A binder for this site has to cover exposed leucine, valine and alanine side chains while accommodating the arginines and acidic groups around them. Nonpolar surface favors close packing away from water, whereas charged groups are costly to bury without a partner. The target was an HTH merR-type domain-containing protein from Streptosporangiaceae, and the binder was a helical miniprotein of 93 residues. All structures and binding effects were computed rather than measured.

Target sequence: MRNVTDANGVRRWGVGELARATGLTVRALHHYDQIGLLTPRERTPSGHRRYTEHDLRRLYRIRALTALGLSLDEISSVLADQSDDLTALHTLLTTQLRGLNE

Starting binder sequence: NGKKILKELALKLLEPAEKIYDKFMSGKINAEEAEDEMLFAAVEQLAIALKKVEKTGDKEAEKRLKEMEKNIKEKRGIDFKELIEEYEEIKKQ

Predicted starting complex, target first:
Amino acid sequence: MRNVTDANGVRRWGVGELARATGLTVRALHHYDQIGLLTPRERTPSGHRRYTEHDLRRLYRIRALTALGLSLDEISSVLADQSDDLTALHTLLTTQLRGLNE
Amino acid sequence: NGKKILKELALKLLEPAEKIYDKFMSGKINAEEAEDEMLFAAVEQLAIALKKVEKTGDKEAEKRLKEMEKNIKEKRGIDFKELIEEYEEIKKQ
């Protein structure tokens, strides 16, 4: 009920469970999904949102930035840049391992 | 420009947010306590950023940060001076 472990051992939360655990409303979580700020990676067979640990960590980052009073666009920009940094690092490491960085 | 200081401020808040998340998920704090800690962390980082821009004289950044301070105070009804003093008292222990 509080979370569900899938066949790969990854914990999952339904939207109601996440709302209760964090003090947010289901409506707030739906809004974050609608604007692309927090989109759960999975859905149940019946179509309900299913959140992962990565989603919860991202949610807490969003909550911290909201406490500062940042706009949704500013929050998206901050979190997108962090993702871009990790992607760039991954690309560099992959390139070096294949020997393409001559 | 003011975008750079806002981004730096936001990024510095991410590590505290991760620590608060870990405390909440481990059961050390409840949801209300996590919200309070998030607010404390945000106010602390905002105060640090304001000191930086006052030293550099970046008036556009200072104006944006002061607006953020005002919005937090109005929305939460919080006296920033009192909150920071309480937080610094705790850090001395």

In the starting model, binder helix 1 ran along the target from D81 to W13, with helices 2 and 3 adding contacts around target L68. Each mutant was made from, and compared with, the best design so far, called the baseline. Replacement positions always refer to the binder.

The first mutant combined E to D at position 18, M to F at position 38 and M to L at position 68, which made predicted binding much stronger. In helix 1, the shorter D18 kept the salt bridges to target R57 and R61. In helix 2, F38 lay against target A64 without the methionine's contact with Y60, and in helix 3 the new leucine only grazed target L68. These thinner contacts did not explain the gain, but all three replacements entered the baseline.

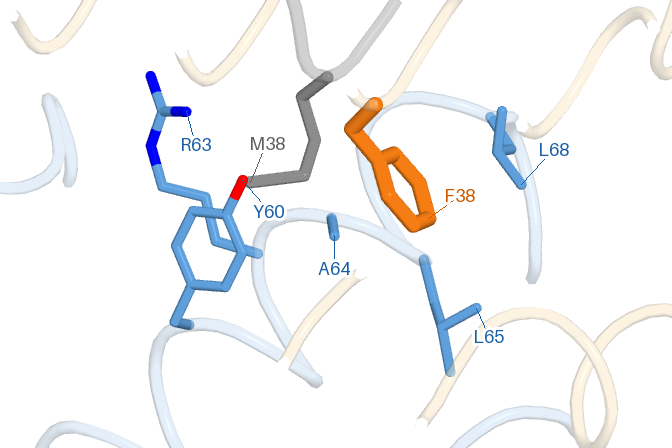
M to F at position 38 near target Y60 and A64, with the old side chain gray, the new one orange and target residues blue. Dashes in these pictures mark polar contacts in a single prediction; the text counts only contacts that most of the models share.

Swapped into the baseline, A to E at position 10, L to K at position 14 and E to A at position 35 severely impaired predicted binding. No reliable pose emerged. Binder A10 had rested on target V78 and L14 on R61 and Q82, while E35 had hardly reached R63. Plausibly, charges were unwelcome on the packing face of helix 1, particularly a lysine beside an arginine.

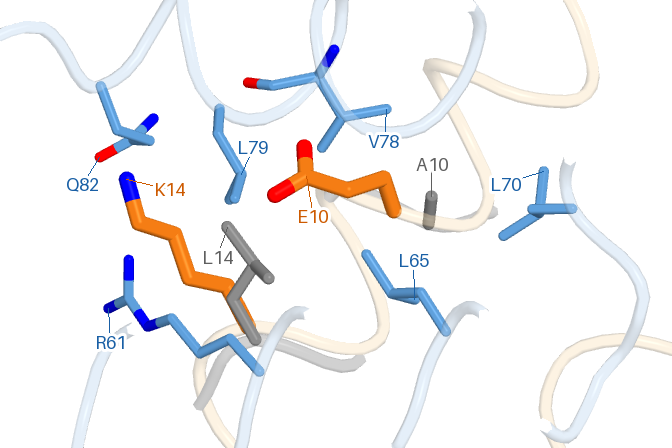
A to E at position 10 and L to K at position 14, laid onto the earlier pose near target R61, V78 and Q82.

Next came L to M at position 6, R to A at position 64 and N to M at position 71. Computed binding was greatly diminished. Binder M6 held target L70 more loosely than leucine had, and the alanine gave up the salt bridge from helix 3 to target E74. Binder M71 found target L68 and G69, but this new packing apparently could not offset the losses.

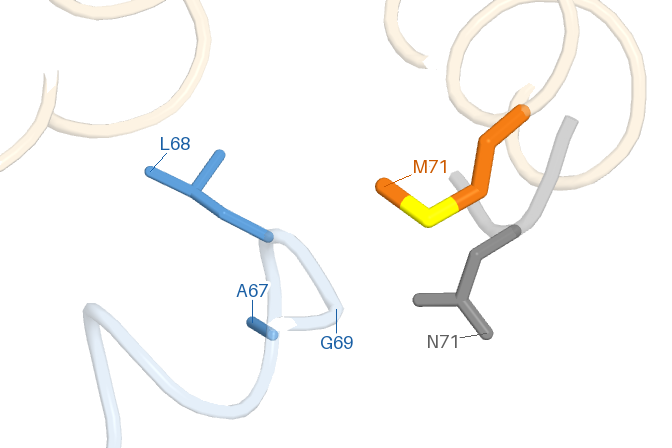
N to M at position 71, beside target A67, L68 and G69.

Relative to the baseline, D to E at position 18, F to M at position 38 and E to I at position 86 lowered predicted affinity. Binder E18 kept its salt bridges and added packing on target R57, while M38 spread across target Y60, R63 and A64. Position 86, in helix 4, made no lasting contact with either side chain. More contact was therefore no guarantee of a better design.

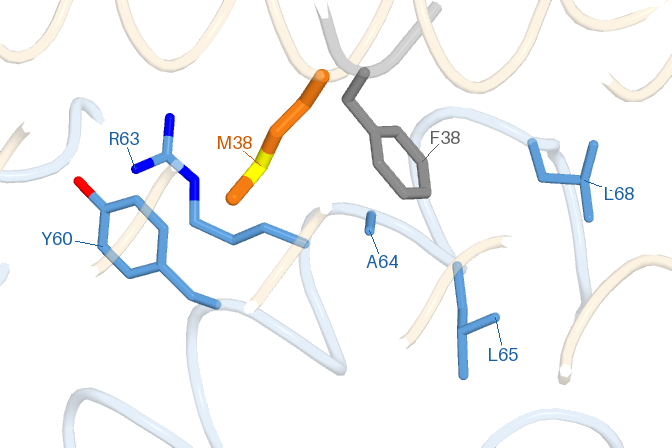
F to M at position 38, with target Y60, R63 and A64.

Combining L to R at position 14, Y to H at position 21 and A to M at position 42 made predicted binding far weaker and left the pose uncertain. Binder Y21 had packed on target L56, R57 and Y60 and hydrogen-bonded to the backbone of E53, a reach that histidine might lack. An arginine facing target R61, or a methionine crowding target L68, could also have been responsible.

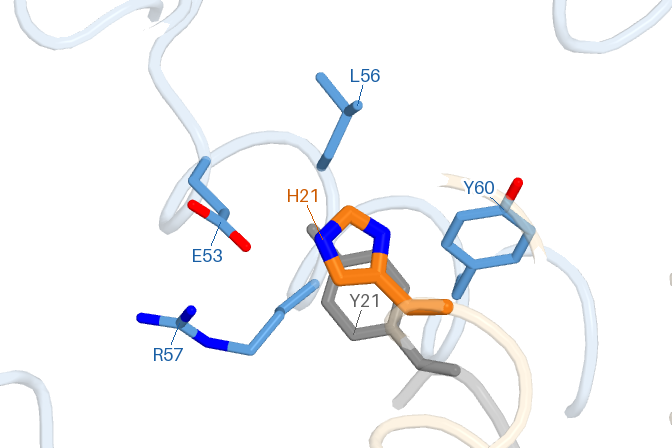
Y to H at position 21, among target E53, L56, R57 and Y60.

Introduced alone, L to M at position 13 boosted predicted binding. The leucine had contacted only target L68, whereas methionine reached A64 and L65 as well. Its longer, unbranched chain probably adapted better to this nonpolar patch. M13 was carried forward.

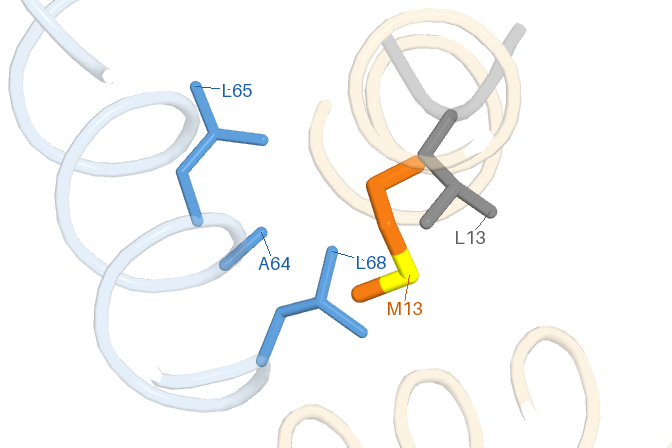
L to M at position 13, with target A64, L65 and L68.

The replacement of L to Y at position 68 was then examined, and modelled binding was diminished by it. The leucine had sat against target G69. Tyrosine merely brushed target L68, G69, L70 and E74, and binder M13 lost touch with target L65. The ring seemed too bulky to settle against this loop.

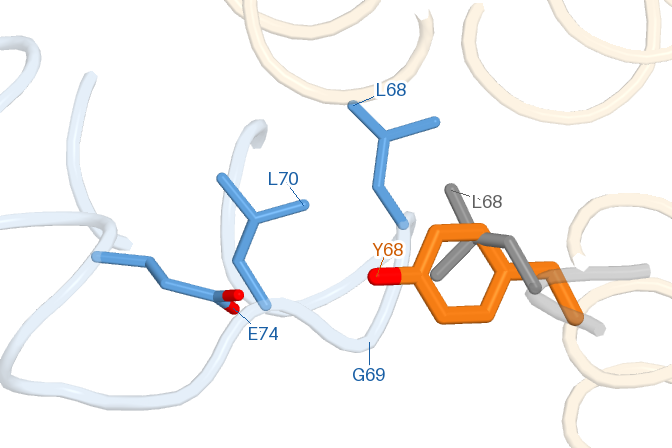
L to Y at position 68, near target L68, G69, L70 and E74.

Together, A to F at position 17 and D to E at position 18 sharply lowered predicted affinity. Binder A17 had packed on target R61, but phenylalanine found no stable partner. Although E18 paired with target R57 and R61, the pose shifted, pulling binder M13 off target A64 and L65 and binder L9 off target L68. There may have been no room for a ring where the helix passed so close.

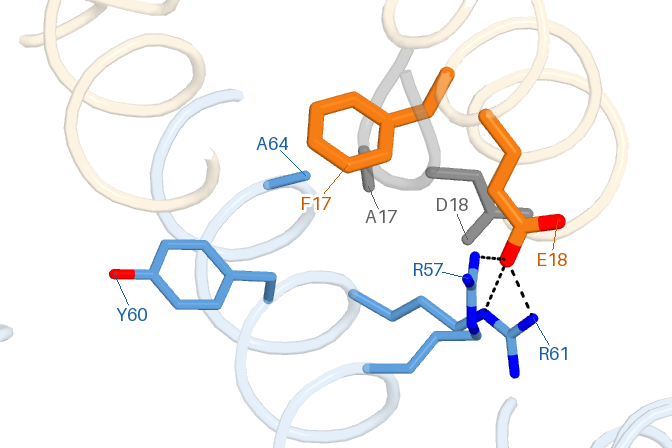
A to F at position 17 and D to E at position 18, near target R57 and R61.

The pair L to F at position 14 and F to A at position 38 made predicted binding stronger. Binder F14 retained the leucine's contacts with target R61 and Q82 and extended to V78 and L79. Binder A38 gave up the ring's packing on target Y60, R63 and A64, only skimming A64 and A67. Either added packing or relief of crowding could have helped, and both replacements joined the baseline.

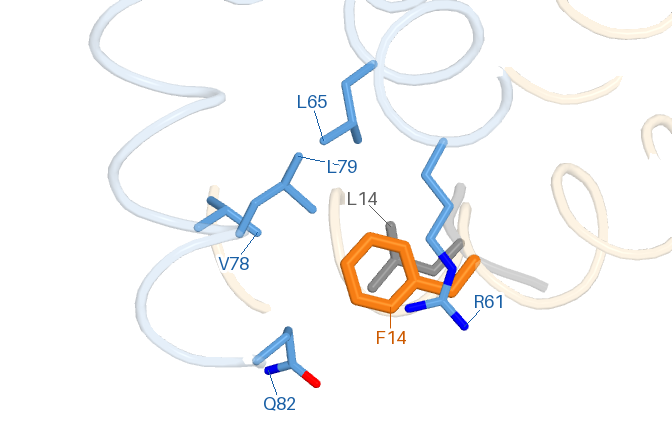
L to F at position 14, with target R61, V78, L79 and Q82.

Placed in this baseline, Y to F at position 21, E to W at position 35 and I to K at position 72 badly impaired predicted binding. Binder F21 preserved the ring packing but had no hydroxyl for the backbone of target E53. W35 traded a salt bridge with target R63 for packing on R63, T66 and A67, and K72 hydrogen-bonded to the backbone of target A67. The original polar pairings may have been worth more than these additions.

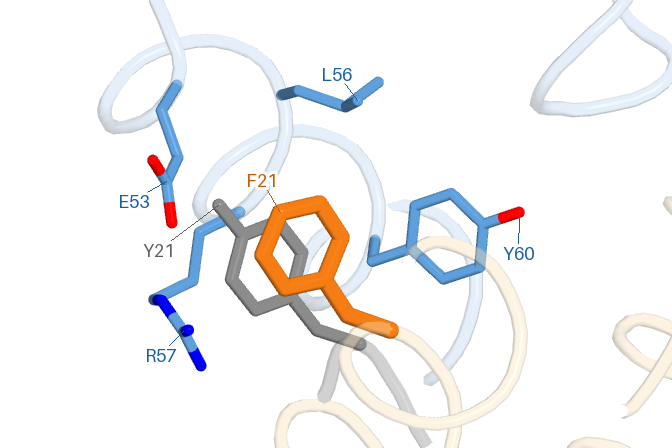
Y to F at position 21, with target E53, L56, R57 and Y60.

The following mutant carried A to K at position 42 and R to V at position 64. Expected binding was greatly reduced, and the binder could not be placed with confidence. Lysine put a long, charged chain where alanine had fitted against target A67 and L68, while valine could not pair with target E74. Either could have unseated the binder.

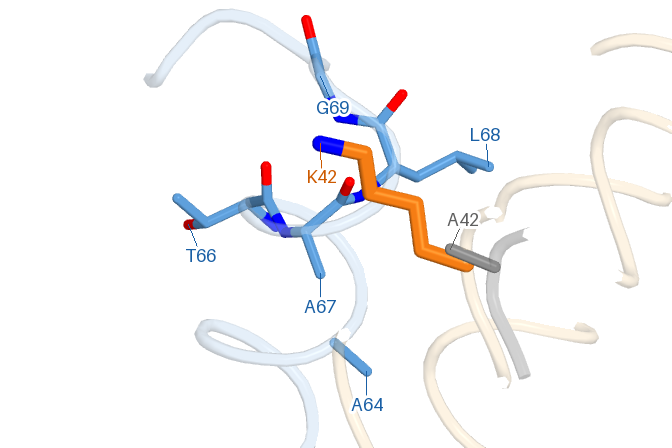
A to K at position 42, laid onto the earlier pose near target A67 and L68.

Against the baseline, L to T at position 6, L to N at position 9 and A to G at position 10 steeply lowered predicted affinity. Again no dependable pose was found. The original residues had covered target L70, L68 and V78, respectively. Smaller or more polar side chains presumably left that surface exposed, and glycine may also have loosened helix 1.

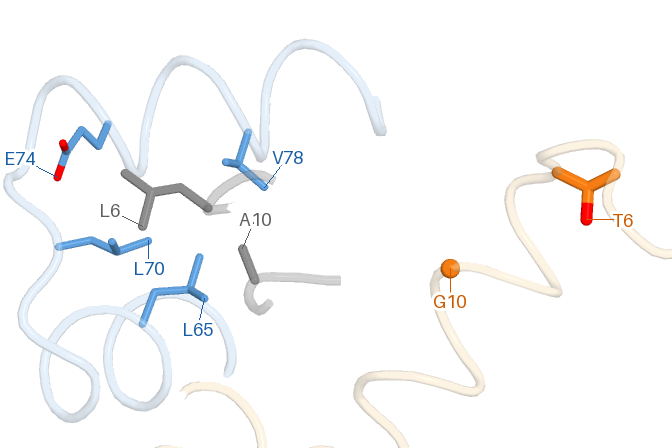
L to T at position 6 and A to G at position 10, laid onto the earlier pose near target L70 and V78.

Pairing M to A at position 13 with F to L at position 14 made computed binding much weaker. Binder A13 touched target L68 but lost the methionine's hold on A64 and L65. L14 picked up target L65 and let go of V78. Trimming both neighbors likely left the nonpolar center underfilled.

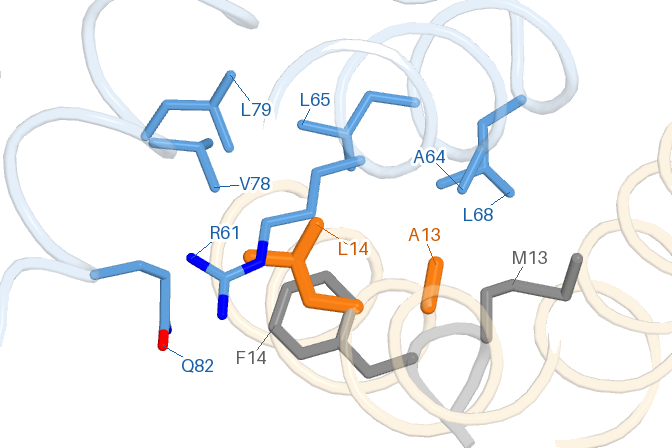
M to A at position 13 and F to L at position 14, with target A64, L65 and V78.

Built into the baseline, F to Y at position 14, F to Y at position 24 and M to S at position 25 heavily impaired predicted binding. Binder Y14 lost target V78, Y24 lost target M1, and S25 fell short of target W13 and E53. The hydrogen bond from binder Y21 and the bridge from D18 to target R57 also disappeared. Adding hydroxyls and shortening the methionine seemed to loosen this end of helix 1.

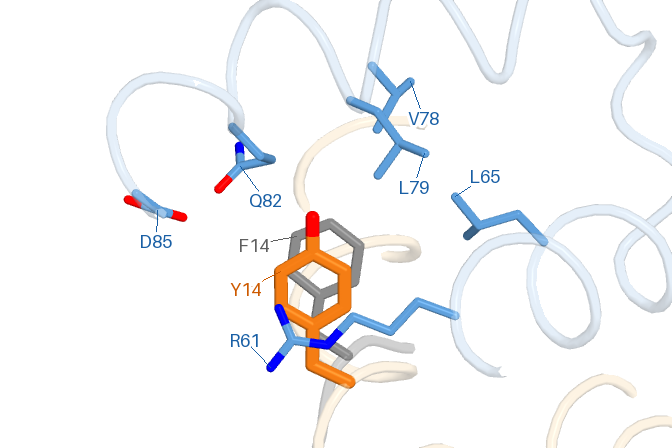
F to Y at position 14, near target R61, L79 and Q82.

Another mutant contained F to W at position 14, A to L at position 34 and R to H at position 64. Predicted binding was strongly diminished, with no trustworthy pose. Tryptophan may have overfilled the space by target V78 and L79, and leucine may have crowded target Y60, which alanine had just grazed. Histidine, shorter and mostly neutral, was an unlikely partner for target E74.

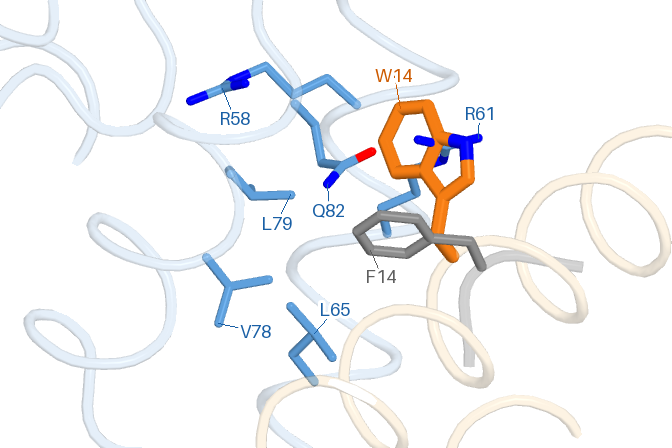
F to W at position 14, laid onto the earlier pose near target R61, V78 and L79.

Compared with the baseline, Y to H at position 21 and F to K at position 24 greatly lowered modelled affinity. Binder H21 still packed on target L56, R57 and Y60 but missed the backbone of E53. K24 kept target Y60 while losing M1 and A21, and binder A31 left target T22. Both aromatic residues may have helped to seat this end of the interface.

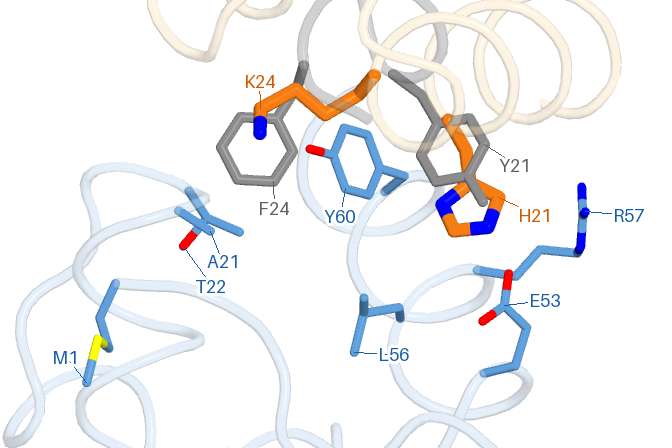
Y to H at position 21 and F to K at position 24, near target A21, E53 and Y60.

On its own, F to L at position 14 made predicted binding about the same. Leucine kept target R61 and Q82 and gave up V78 and L79, so the ring's extra reach was apparently worth little. This pointed to A38 as the main source of the gain when F14 was introduced, and to the loss of M13 as the main cost when positions 13 and 14 were trimmed together. The baseline retained F14.

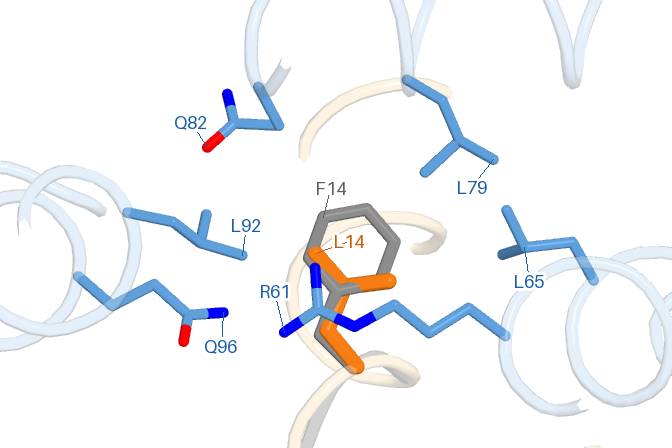
F to L at position 14, with the old binder laid onto the new pose near target R61, L79 and Q82.

Made singly, Y to I at position 21 severely impaired predicted binding. Isoleucine still packed on target L56, R57 and Y60, but the hydrogen bond to the backbone of E53 vanished, as did the bridge from binder D18 to target R57. Nonpolar packing alone seemed insufficient here, consistent with the earlier phenylalanine and histidine mutants.

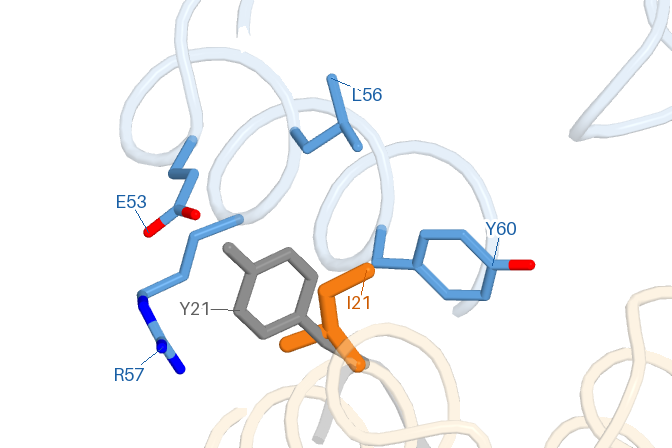
Y to I at position 21, with target E53, L56, R57 and Y60.

The best design overall differed from the start by M13, F14, D18, A38 and L68. It had a confidently modelled interface and was predicted to bind far better than the starting binder.

Final binder sequence: NGKKILKELALKMFEPADKIYDKFMSGKINAEEAEDEALFAAVEQLAIALKKVEKTGDKEAEKRLKELEKNIKEKRGIDFKELIEEYEEIKKQ

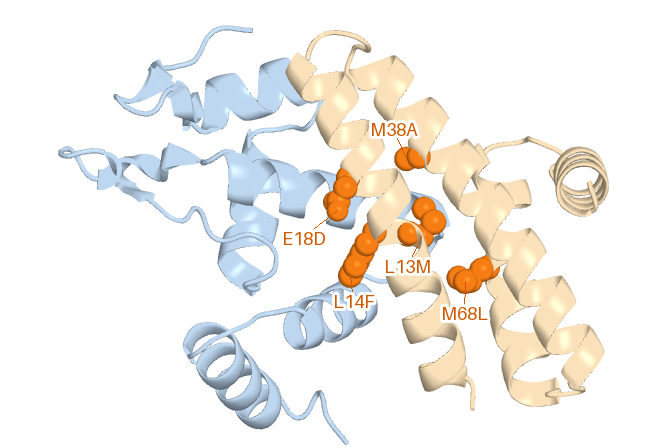
The final complex, with the target pale blue, the binder pale orange and side chains that differ from the start as orange spheres.

For this target, the predictions favored an interface carried by binder helix 1. The clearest preferences were tyrosine at position 21, offering both a ring and a hydroxyl for the backbone of target E53, and flexible methionine at position 13, over target A64 and L65. Position 14 accepted leucine or phenylalanine. Leucine was preferred to tyrosine at position 68, and the indirect evidence favored alanine over phenylalanine at position 38.

Combined replacements gave more tentative support to nonpolar residues at binder positions 6, 9, 24 and 25, and to small ones at 10, 17, 34 and 42. They also favored keeping binder D18 opposite target R57 and R61, E35 opposite target R63, and R64 opposite target E74. The predictions argued against charges on the nonpolar face, bulk where the helices approached closely, and giving up a polar pairing merely to add packing.